# Side-chain changes in a nanobody against a YkuS family protein

The target is a YkuS family protein from Bacillales.

Target sequence: MAKIAVEKPFDDVKEALEQKGHQVDLVESDQELTGYDLGVIRVQNDGDNDLYDFPVVSIEGMSIDEVVERVSDYVEKMK

Starting nanobody, numbered sequentially along the chain: QVQLVESGGGLVQAGGSLRLSCAASGFDVSISTMRWYRQAPGKEREWVAAIQPLVDRTYYADSVKGRFTISRDNAKNTVYLQMNSLKPEDTAVYYCNVKARRGSGPWQEYWGQGTQVTVSA

Here is the predicted structure of the unmutated complex.
């Protein structure tokens, strides 16, 4: 189980990840965030800006099934 | 322990190419946001390129876009920076960077020692 921050409005991503047993919070992009293992947040040009200590990924162009699979792989590797 | 070791720097003529390597240990590059920075003498360190975990989405500073390519080899736990069409302005020490955690510990930022790239006119 991982604690995941998911940017609004990706409620469908949140629900899918919760069905896999993860703890998921919907968050605002300007919200102070600590204690997460991963952020699923839209990132446009974030290469220089390291706002969060945990990894953040952009899922633009991915299906929900692809996102769930990649997050599951991440959780297994971070253990 | 987390460690980053850059290599592949050197002296090259303008218009030439170099490939930098960042060999990582103590964490998995496939689940980390890996970045390259550079610092010229007397200048502030500036960001150059990044590659996201999970997907191979890449980002570049405007000054290098179209000329530099960041990539990752998960089997070797290594990140690369391919630098083409080099200019004298690219002369700098290049650093590899990651935020990583060990077990359930806090996320920490790690830097390599750097590798010198010198581009002559």
């Amino acid at each position: 189980m991982a604690k995941i921050a998911v940017e609004k409005p990706f409620d469908d991503v949140k629900e899918a990840l919760e069905q896999k047993g993860h703890q998921v919070d919907l968050v605002e992009s300007d919200q102070e965030l600590t204690g997460y293992d991963l952020g699923v947040i839209r990132v446009q040009n974030d290469g220089d800006n390291d706002l969060y200590d945990f990894p953040v990924v952009s899922i633009e162009g991915m299906s929900i099934d692809e996102v769930v699979e990649r997050v599951s792989d991440y959780v297994e590797k971070m253990k | 322990q987390v460690q980053l070791v850059e290599s592949g720097g050197g002296l090259v003529q303008a218009g030439g190419s170099l490939r930098l390597s960042c060999a990582a240990s103590g964490f998995d590059v496939s689940i980390s946001t890996m970045r390259w920075y550079r610092q010229a003498p007397g200048k502030e360190r500036e960001w150059v390129a990044a590659i996201q975990p999970l997907v191979d989405r890449t980002y570049y500073a405007d000054s290098v876009k179209g000329r530099f390519t960041i990539s990752r080899d998960n089997a070797k736990n290594t990140v690369y920076l391919q630098m083409n069409s080099l200019k004298p302005e690219d002369t700098a020490v290049y650093y590899c960077n990651v935020k990583a955690r060990r077990g359930s510990g806090p996320w920490q930022e790690y830097w390599g020692q750097g590798t010198q790239v010198t581009v002559s006119a």

All structures and effects on binding here are a model's predictions, presumably reasonable guesses, and none has been measured.

## Candidate 1

The binder changes are valine 55 to isoleucine (CDR2) and lysine 99 to methionine (CDR3). Val55 touches target Met62, while Lys99 forms salt bridges with target Asp50 and Asp53.

Predicted binding is greatly reduced, with no reliable pose, so the starting design remains the parent. Removing the charge opposite two aspartates is the likelier cause.

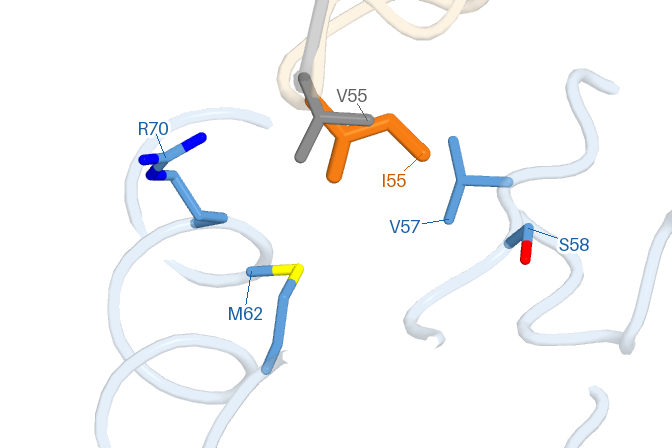
Valine 55 to isoleucine near target Met62 and Arg70, with the old side chain gray, the new one orange and target residues blue. Throughout, dashed lines are the polar contacts of just the one model drawn; the description keeps to bonds found in a majority of the models.

## Candidate 2

Next come arginine 57 to glutamate and tryptophan 107 to tyrosine. Arg57 hydrogen-bonds to the target's Glu60 backbone, and Trp107 lies against target Asp37, Asp53, Phe54 and Pro55.

This ranks far worse and cannot be placed confidently. Glutamate may be repelled by target Glu60, and tyrosine may cover too little of the tryptophan's patch.

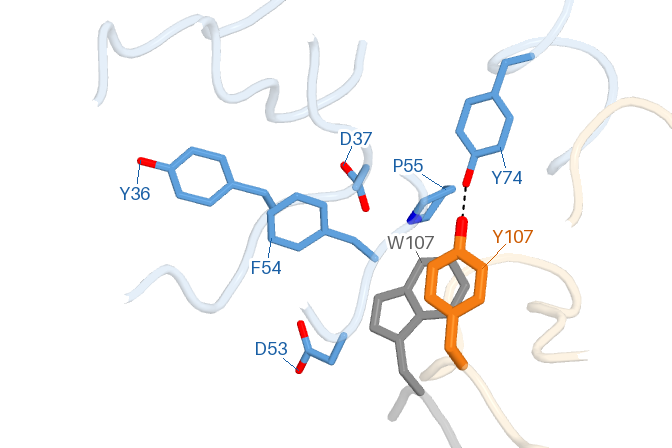
Tryptophan 107 to tyrosine beside target Asp37, Asp53, Phe54 and Pro55.

## Candidate 3

This one pairs tyrosine 59 to phenylalanine with arginine 101 to phenylalanine. Tyr59 rests on target Asn45 and Gly47, and Arg101 makes a salt bridge with target Asp37.

Predicted binding drops sharply, and the pose becomes uncertain. Both changes remove polar groups facing polar loops, and the lost salt bridge may matter most.

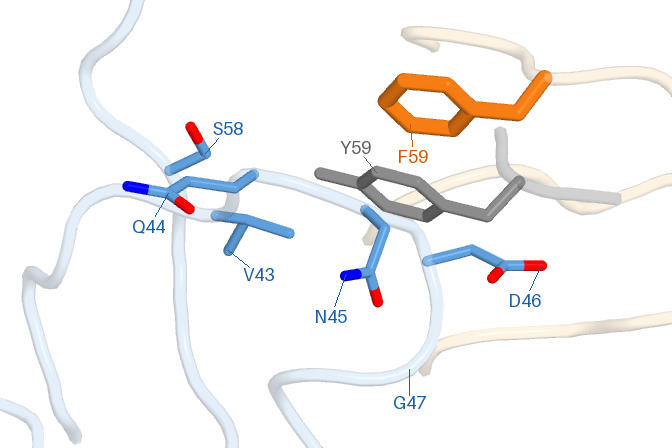
Tyrosine 59 to phenylalanine near target Asn45 and Gly47.

## Candidate 4

CDR1 takes aspartate 28 to tyrosine and arginine 35 to histidine. Asp28 only grazes target Lys77, whereas Arg35 bonds to the target's Gly47 backbone and pairs with its Asp50.

The candidate ranks much worse, without a dependable pose. Histidine, shorter and mostly neutral, probably cannot replace arginine against this acidic loop.

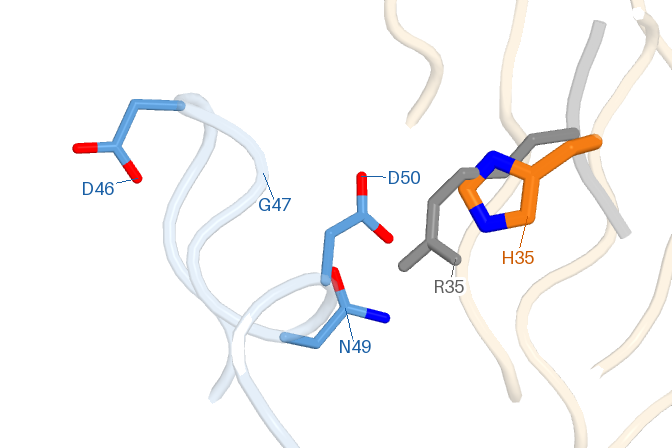
Arginine 35 to histidine beside target Gly47, Asn49 and Asp50.

## Candidate 5

Both changes fall in CDR2: valine 55 to phenylalanine and tyrosine 59 to asparagine. The old residues touch target Met62 and the target's Asn45 and Gly47, respectively.

Predicted binding is improved, and this becomes the parent. Phe55 reaches target Val57 and Arg70 as well as Met62. Asn59 just brushes target Gln44, which gains a hydrogen bond from binder Gln52. Wider nonpolar contact could help, as could less bulk at 59.

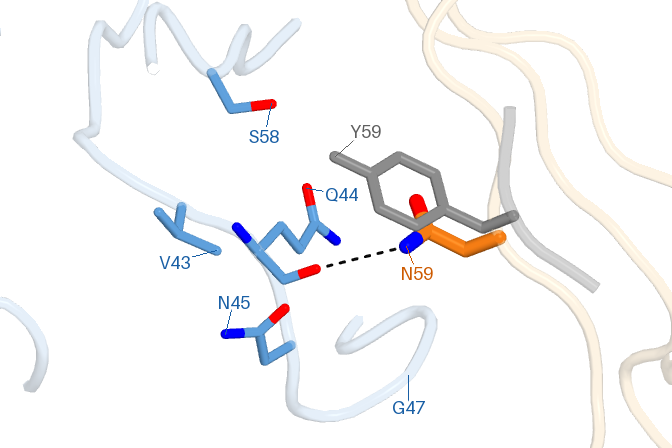
Tyrosine 59 to asparagine near target Gln44, Asn45 and Gly47.

## Candidate 6

Here we have leucine 54 to serine and phenylalanine 55 to tyrosine. Leu54 nestles against target Val57 and Tyr74, with a backbone bond to target Arg70. Phe55 covers target Val57, Met62 and Arg70.

It ranks far below the parent, and no convincing complex emerges. Both changes add a hydroxyl to a largely nonpolar contact, and serine also gives up leucine's bulk, which probably hurts.

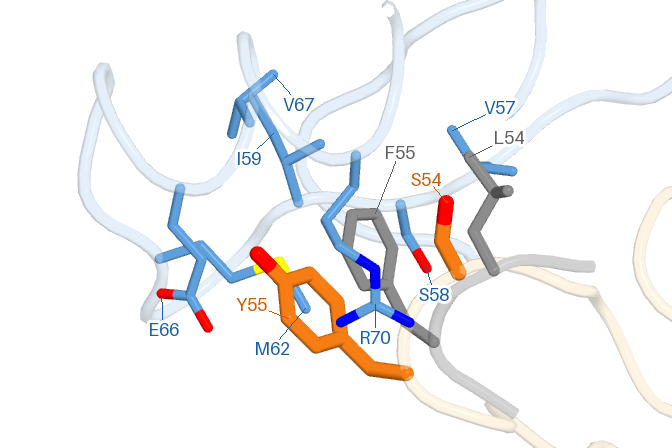
Leucine 54 to serine and phenylalanine 55 to tyrosine near target Val57, Met62 and Arg70.

## Candidate 7

The changes are glutamine 52 to glutamate and arginine 57 to asparagine. Gln52 hydrogen-bonds to target Gln44 and Ser58, and Arg57 to the target backbone at Ser58 and Glu60.

Predicted binding is essentially unchanged, so the parent stays. Both new residues bond to the target's Ser58 backbone, and Glu52 picks up target Asn45. The pair seems to trade one set of hydrogen bonds for a comparable one.

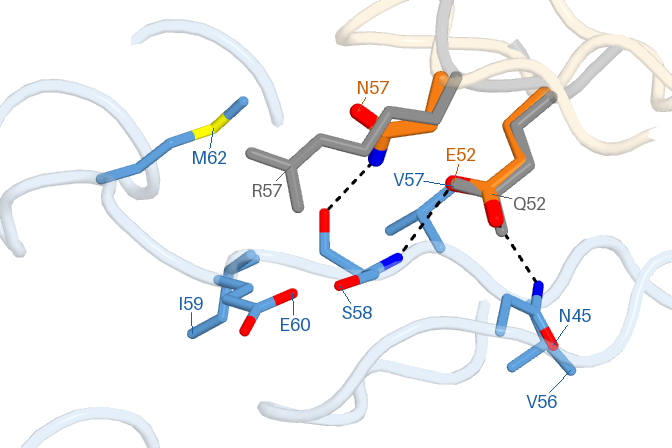
Glutamine 52 to glutamate and arginine 57 to asparagine around target Asn45, Ser58 and Glu60.

## Candidate 8

Asparagine 59 to tyrosine comes with tryptophan 107 to leucine. Asn59 has little contact, while Trp107 spans target Asp37, Asp53, Phe54 and Pro55 and bonds to the target's Tyr36 backbone.

Predicted binding is much reduced, with no trustworthy pose. The starting design accommodates Tyr59, so suspicion falls on Leu107, which lacks both the broad ring and its hydrogen-bond donor.

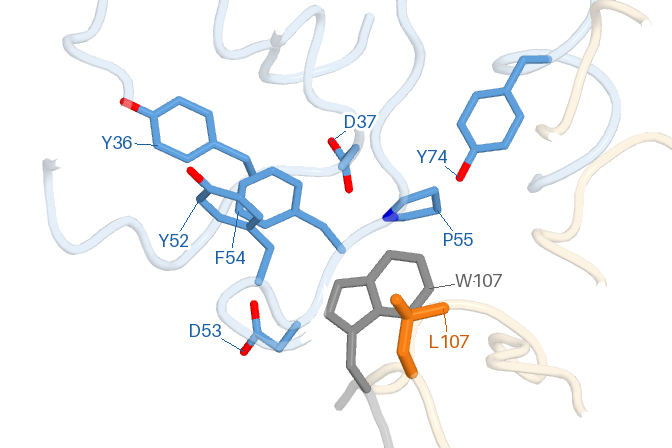
Tryptophan 107 to leucine beside target Tyr36, Asp37, Phe54 and Pro55.

## Candidate 9

This candidate carries valine 29 to isoleucine and phenylalanine 55 to valine. Val29 has no consistent target contact, and Phe55 meets target Val57, Met62 and Arg70.

It ranks about level with the parent and is not kept. Ile29 makes no lasting contact either, Val55 keeps only target Met62, and binder Leu54 regains target Leu38. The ring at 55 thus looks dispensable here, hinting that Asn59 contributes to candidate 5's gain.

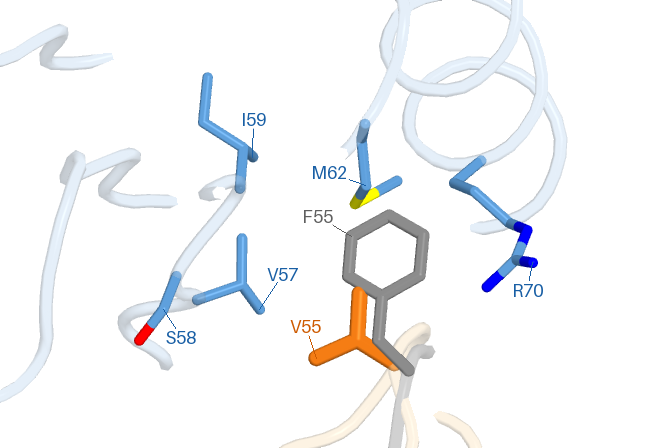
Phenylalanine 55 to valine near target Val57, Met62 and Arg70.

## Candidate 10

In CDR1, the changes are isoleucine 31 to asparagine and threonine 33 to glutamate. Ile31 leans on target Tyr74, Lys77 and Met78, and Thr33 skims target Pro55 and Val56.

The ranking is far worse and the placement unreliable. Asparagine probably suits the greasy helix face poorly, and glutamate may put a charge beside nonpolar residues.

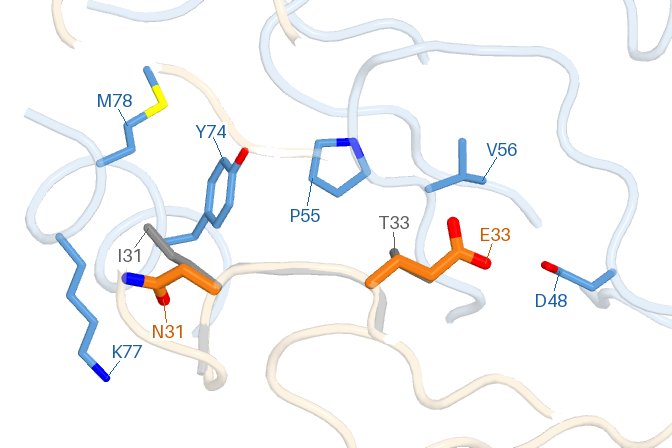
Isoleucine 31 to asparagine and threonine 33 to glutamate near target Pro55, Val56, Tyr74 and Met78.

## Candidate 11

Glutamine 52 to glutamate is now combined with arginine 101 to lysine. Gln52 bonds to target Gln44 and Ser58, and Arg101 pairs with target Asp37.

This ranks better and takes over as the parent. Glu52 holds target Ser58, and Lys101 preserves the salt bridge. Binder Phe55 gains target Val67, while binder Arg35 swaps its salt bridges for a hydrogen bond to target Asn49. These mixed shifts do not clearly explain the gain.

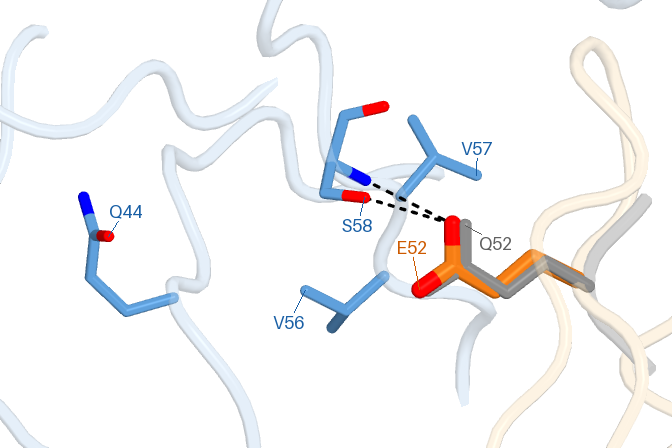
Glutamine 52 to glutamate beside target Gln44, Val57 and Ser58.

## Candidate 12

The next pair is leucine 54 to tyrosine and lysine 99 to tyrosine. Leu54 sits among target Val57, Arg70, Val71 and Tyr74. Lys99 bridges target Asp50 and Asp53.

Predicted binding falls steeply, leaving no credible pose. Tyrosine may be too large for the leucine's niche, and at 99 it offers the aspartates no positive charge.

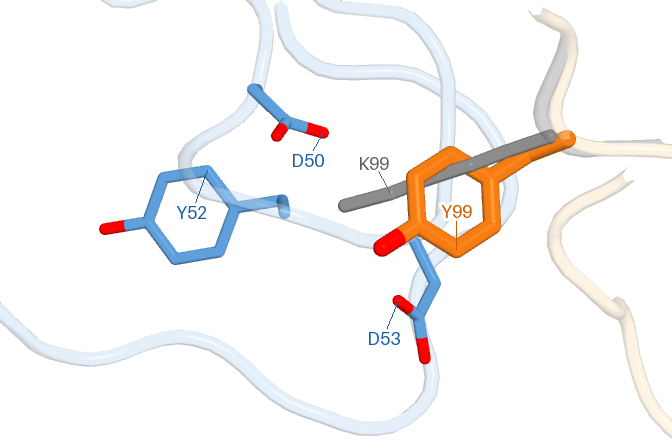
Lysine 99 to tyrosine near target Asp50, Tyr52 and Asp53.

## Candidate 13

The changes are aspartate 28 to glutamate and serine 30 to isoleucine. Both old residues make only glancing contact with target Lys77.

The result ranks much worse. Ile30 now lies against that lysine, while Glu28 remains marginal. Farther away, binder Arg35 and Tyr37 lose hydrogen bonds to target Asn49 and Asp50 but gain other contacts along that loop. The contacts do not account for so large a drop.

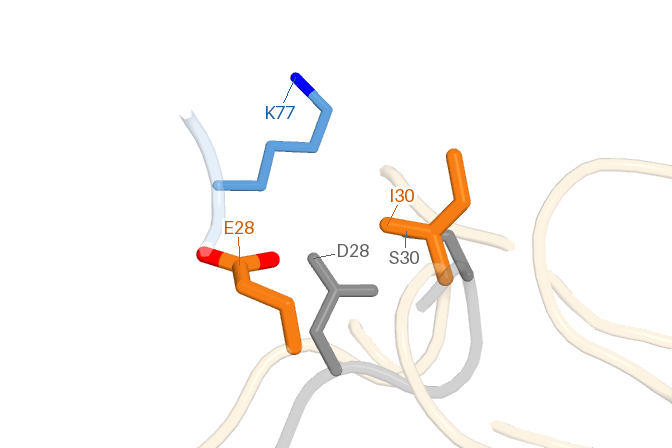
Serine 30 to isoleucine and aspartate 28 to glutamate beside target Lys77.

## Candidate 14

Proline 53 to tyrosine accompanies lysine 99 to asparagine. Pro53 fits against target Pro55 and Val57, and Lys99 engages target Asp50, Tyr52 and Asp53.

Predicted binding is heavily reduced, and the model cannot settle on a pose. Asparagine cannot form the salt bridges, and replacing proline with a large ring may distort CDR2.

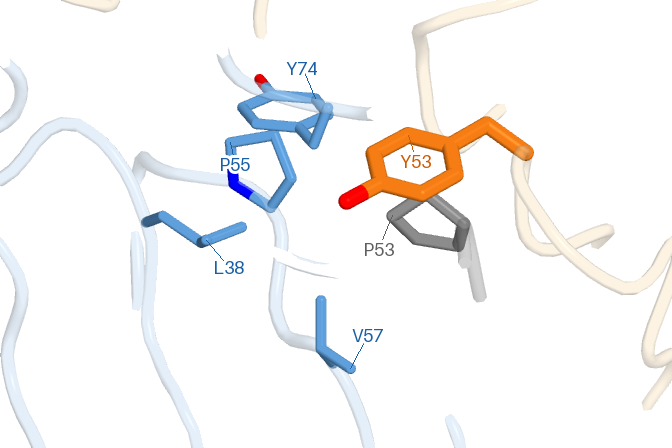
Proline 53 to tyrosine near target Leu38, Pro55, Val57 and Tyr74.

## Candidate 15

This one combines isoleucine 31 to leucine with arginine 57 to asparagine. Ile31 contacts target Tyr74, Lys77 and Met78, while Arg57 bonds to target Ser58 and the Glu60 backbone.

Predicted binding is improved, making this the new parent. Leu31 keeps target Tyr74 and Lys77, and Asn57 bonds to the target's Ser58 backbone. Binder Arg35 and framework Trp47 both gain bonds to the target's Gly47 backbone, so better seating of that loop may be the benefit.

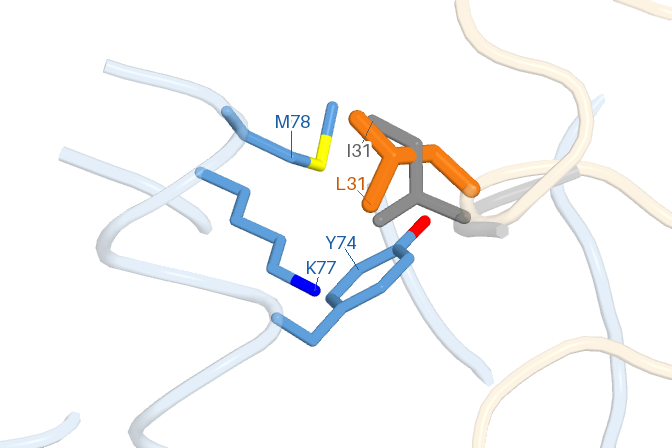
Isoleucine 31 to leucine against target Tyr74, Lys77 and Met78.

## Candidate 16

Now the changes are leucine 31 to tryptophan and arginine 35 to histidine. Leu31 touches target Tyr74 and Lys77, and Arg35 bonds to the target backbone at Gly47 and Asn49.

It ranks far worse, with the binder's position left in doubt. His35 also features in candidate 4, which makes it a suspect, though tryptophan could crowd the helix too.

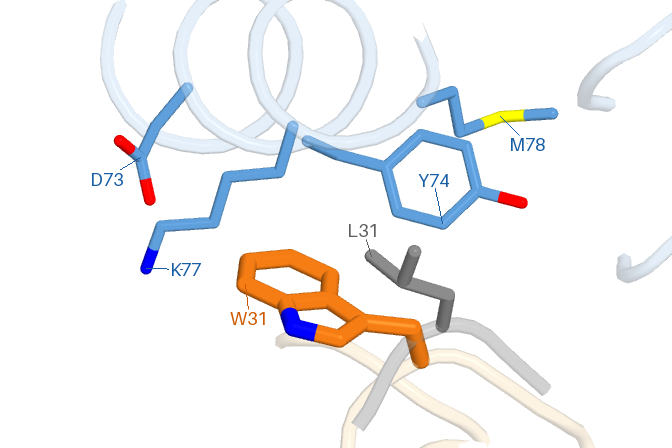
Leucine 31 to tryptophan near target Tyr74, Lys77 and Met78.

## Candidate 17

Serine 30 to methionine is paired with phenylalanine 55 to glutamate. Ser30 hardly reaches target Lys77, while Phe55 contacts target Met62, Glu66, Val67 and Arg70.

Predicted binding is greatly reduced. Met30 settles against target Lys77, and Glu55 forms a salt bridge with target Arg70 but loses the ring's other partners. The new charge pair apparently does not compensate for the lost nonpolar contact.

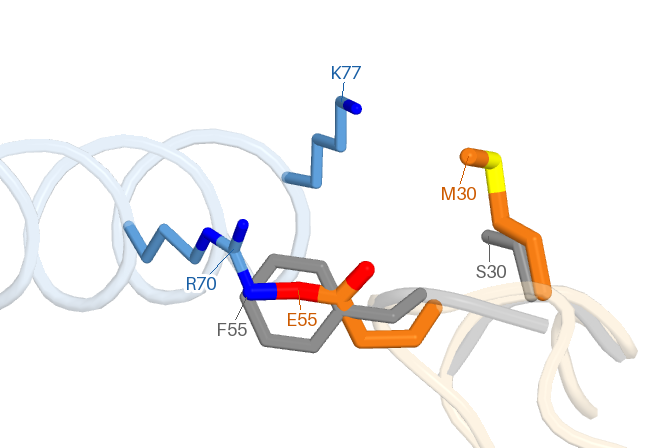
Phenylalanine 55 to glutamate and serine 30 to methionine with target Arg70 and Lys77.

## Candidate 18

CDR2 receives alanine 50 to methionine and glutamate 52 to isoleucine. Ala50 sits against target Gly47, and Glu52 bonds to target Asn45 and the Ser58 backbone.

This ranks worse. Both new side chains contact target Asn49 instead, and binder Arg35 and Trp47 lose their bonds to target Gly47. Methionine's bulk may displace that loop, and isoleucine's side chain cannot hydrogen-bond.

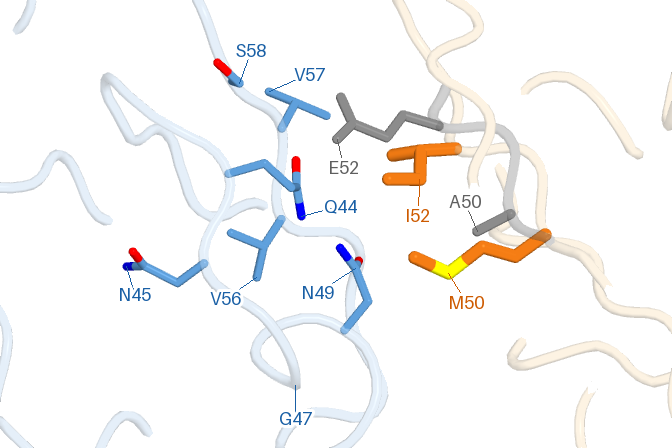
Glutamate 52 to isoleucine and alanine 50 to methionine near target Asn45, Gly47, Asn49 and Ser58.

## Candidate 19

The changes are serine 30 to asparagine and phenylalanine 55 to glutamine. Ser30 lies at the edge of target Lys77, and Phe55 covers target Met62, Glu66, Val67 and Arg70.

The candidate ranks far below the parent. Asn30 has no stable contact, Gln55 only brushes target Val57, Ser58 and Arg70, and binder Arg35 and Trp47 again lose their bonds to target Gly47. A polar residue at 55 seems unfavorable, although every candidate replacing Ser30 also fares badly.

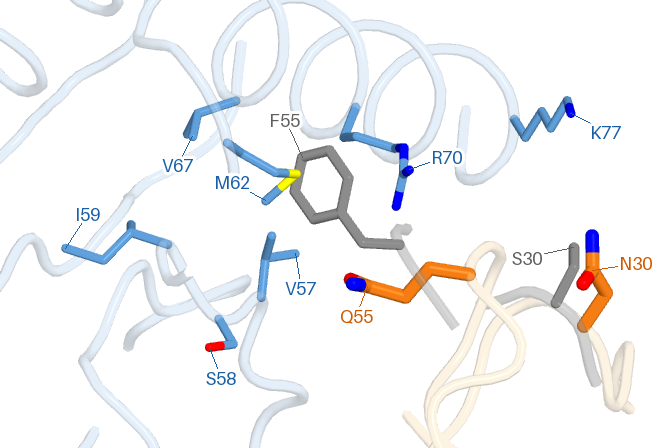
Phenylalanine 55 to glutamine and serine 30 to asparagine near target Met62, Arg70 and Lys77.

## What the predictions favor

The best design is candidate 15, which carries Leu31, Glu52, Phe55, Asn57, Asn59 and Lys101. It ranks far better than the start, and its predicted interface is moderately confident.

Final sequence: QVQLVESGGGLVQAGGSLRLSCAASGFDVSLSTMRWYRQAPGKEREWVAAIEPLFDNTNYADSVKGRFTISRDNAKNTVYLQMNSLKPEDTAVYYCNVKAKRGSGPWQEYWGQGTQVTVSA

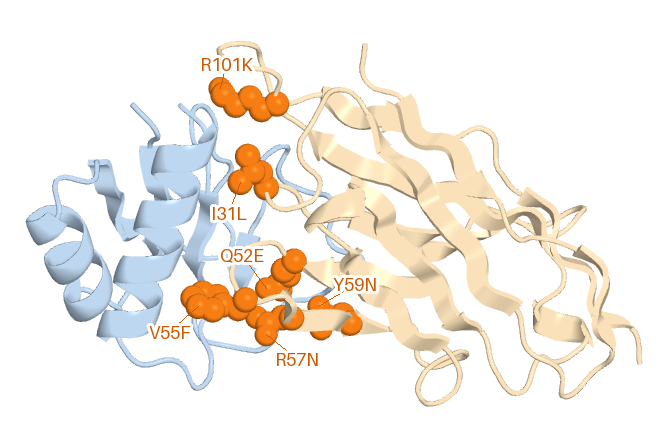
The final complex, with the target pale blue, the binder pale orange and side chains that differ from the start as orange spheres.

Changes always come in pairs, so these preferences are inferred. On the target's nonpolar surface, the predictions favor leucine or isoleucine at binder position 31 against Tyr74, and Pro53 and Leu54 around target Val57. Position 55 suits phenylalanine or valine against target Met62, and Trp107 covers target Phe54 and Pro55.

The target's acidic loops favor positive binder residues: Lys99 at Asp53, lysine or arginine at 101 opposite Asp37, and Arg35 along the Gly47 to Asp50 stretch. Binder Trp47 and a small Ala50 sit against target Gly47. Hydrogen-bonding side chains suit binder positions 52, 57 and 59, near target Asn45 and Ser58.

The predictions argue against removing those positive charges, shrinking Trp107, putting polar residues at 31, 54 or 55, and adding much bulk at 30, 31, 50, 53 or 54.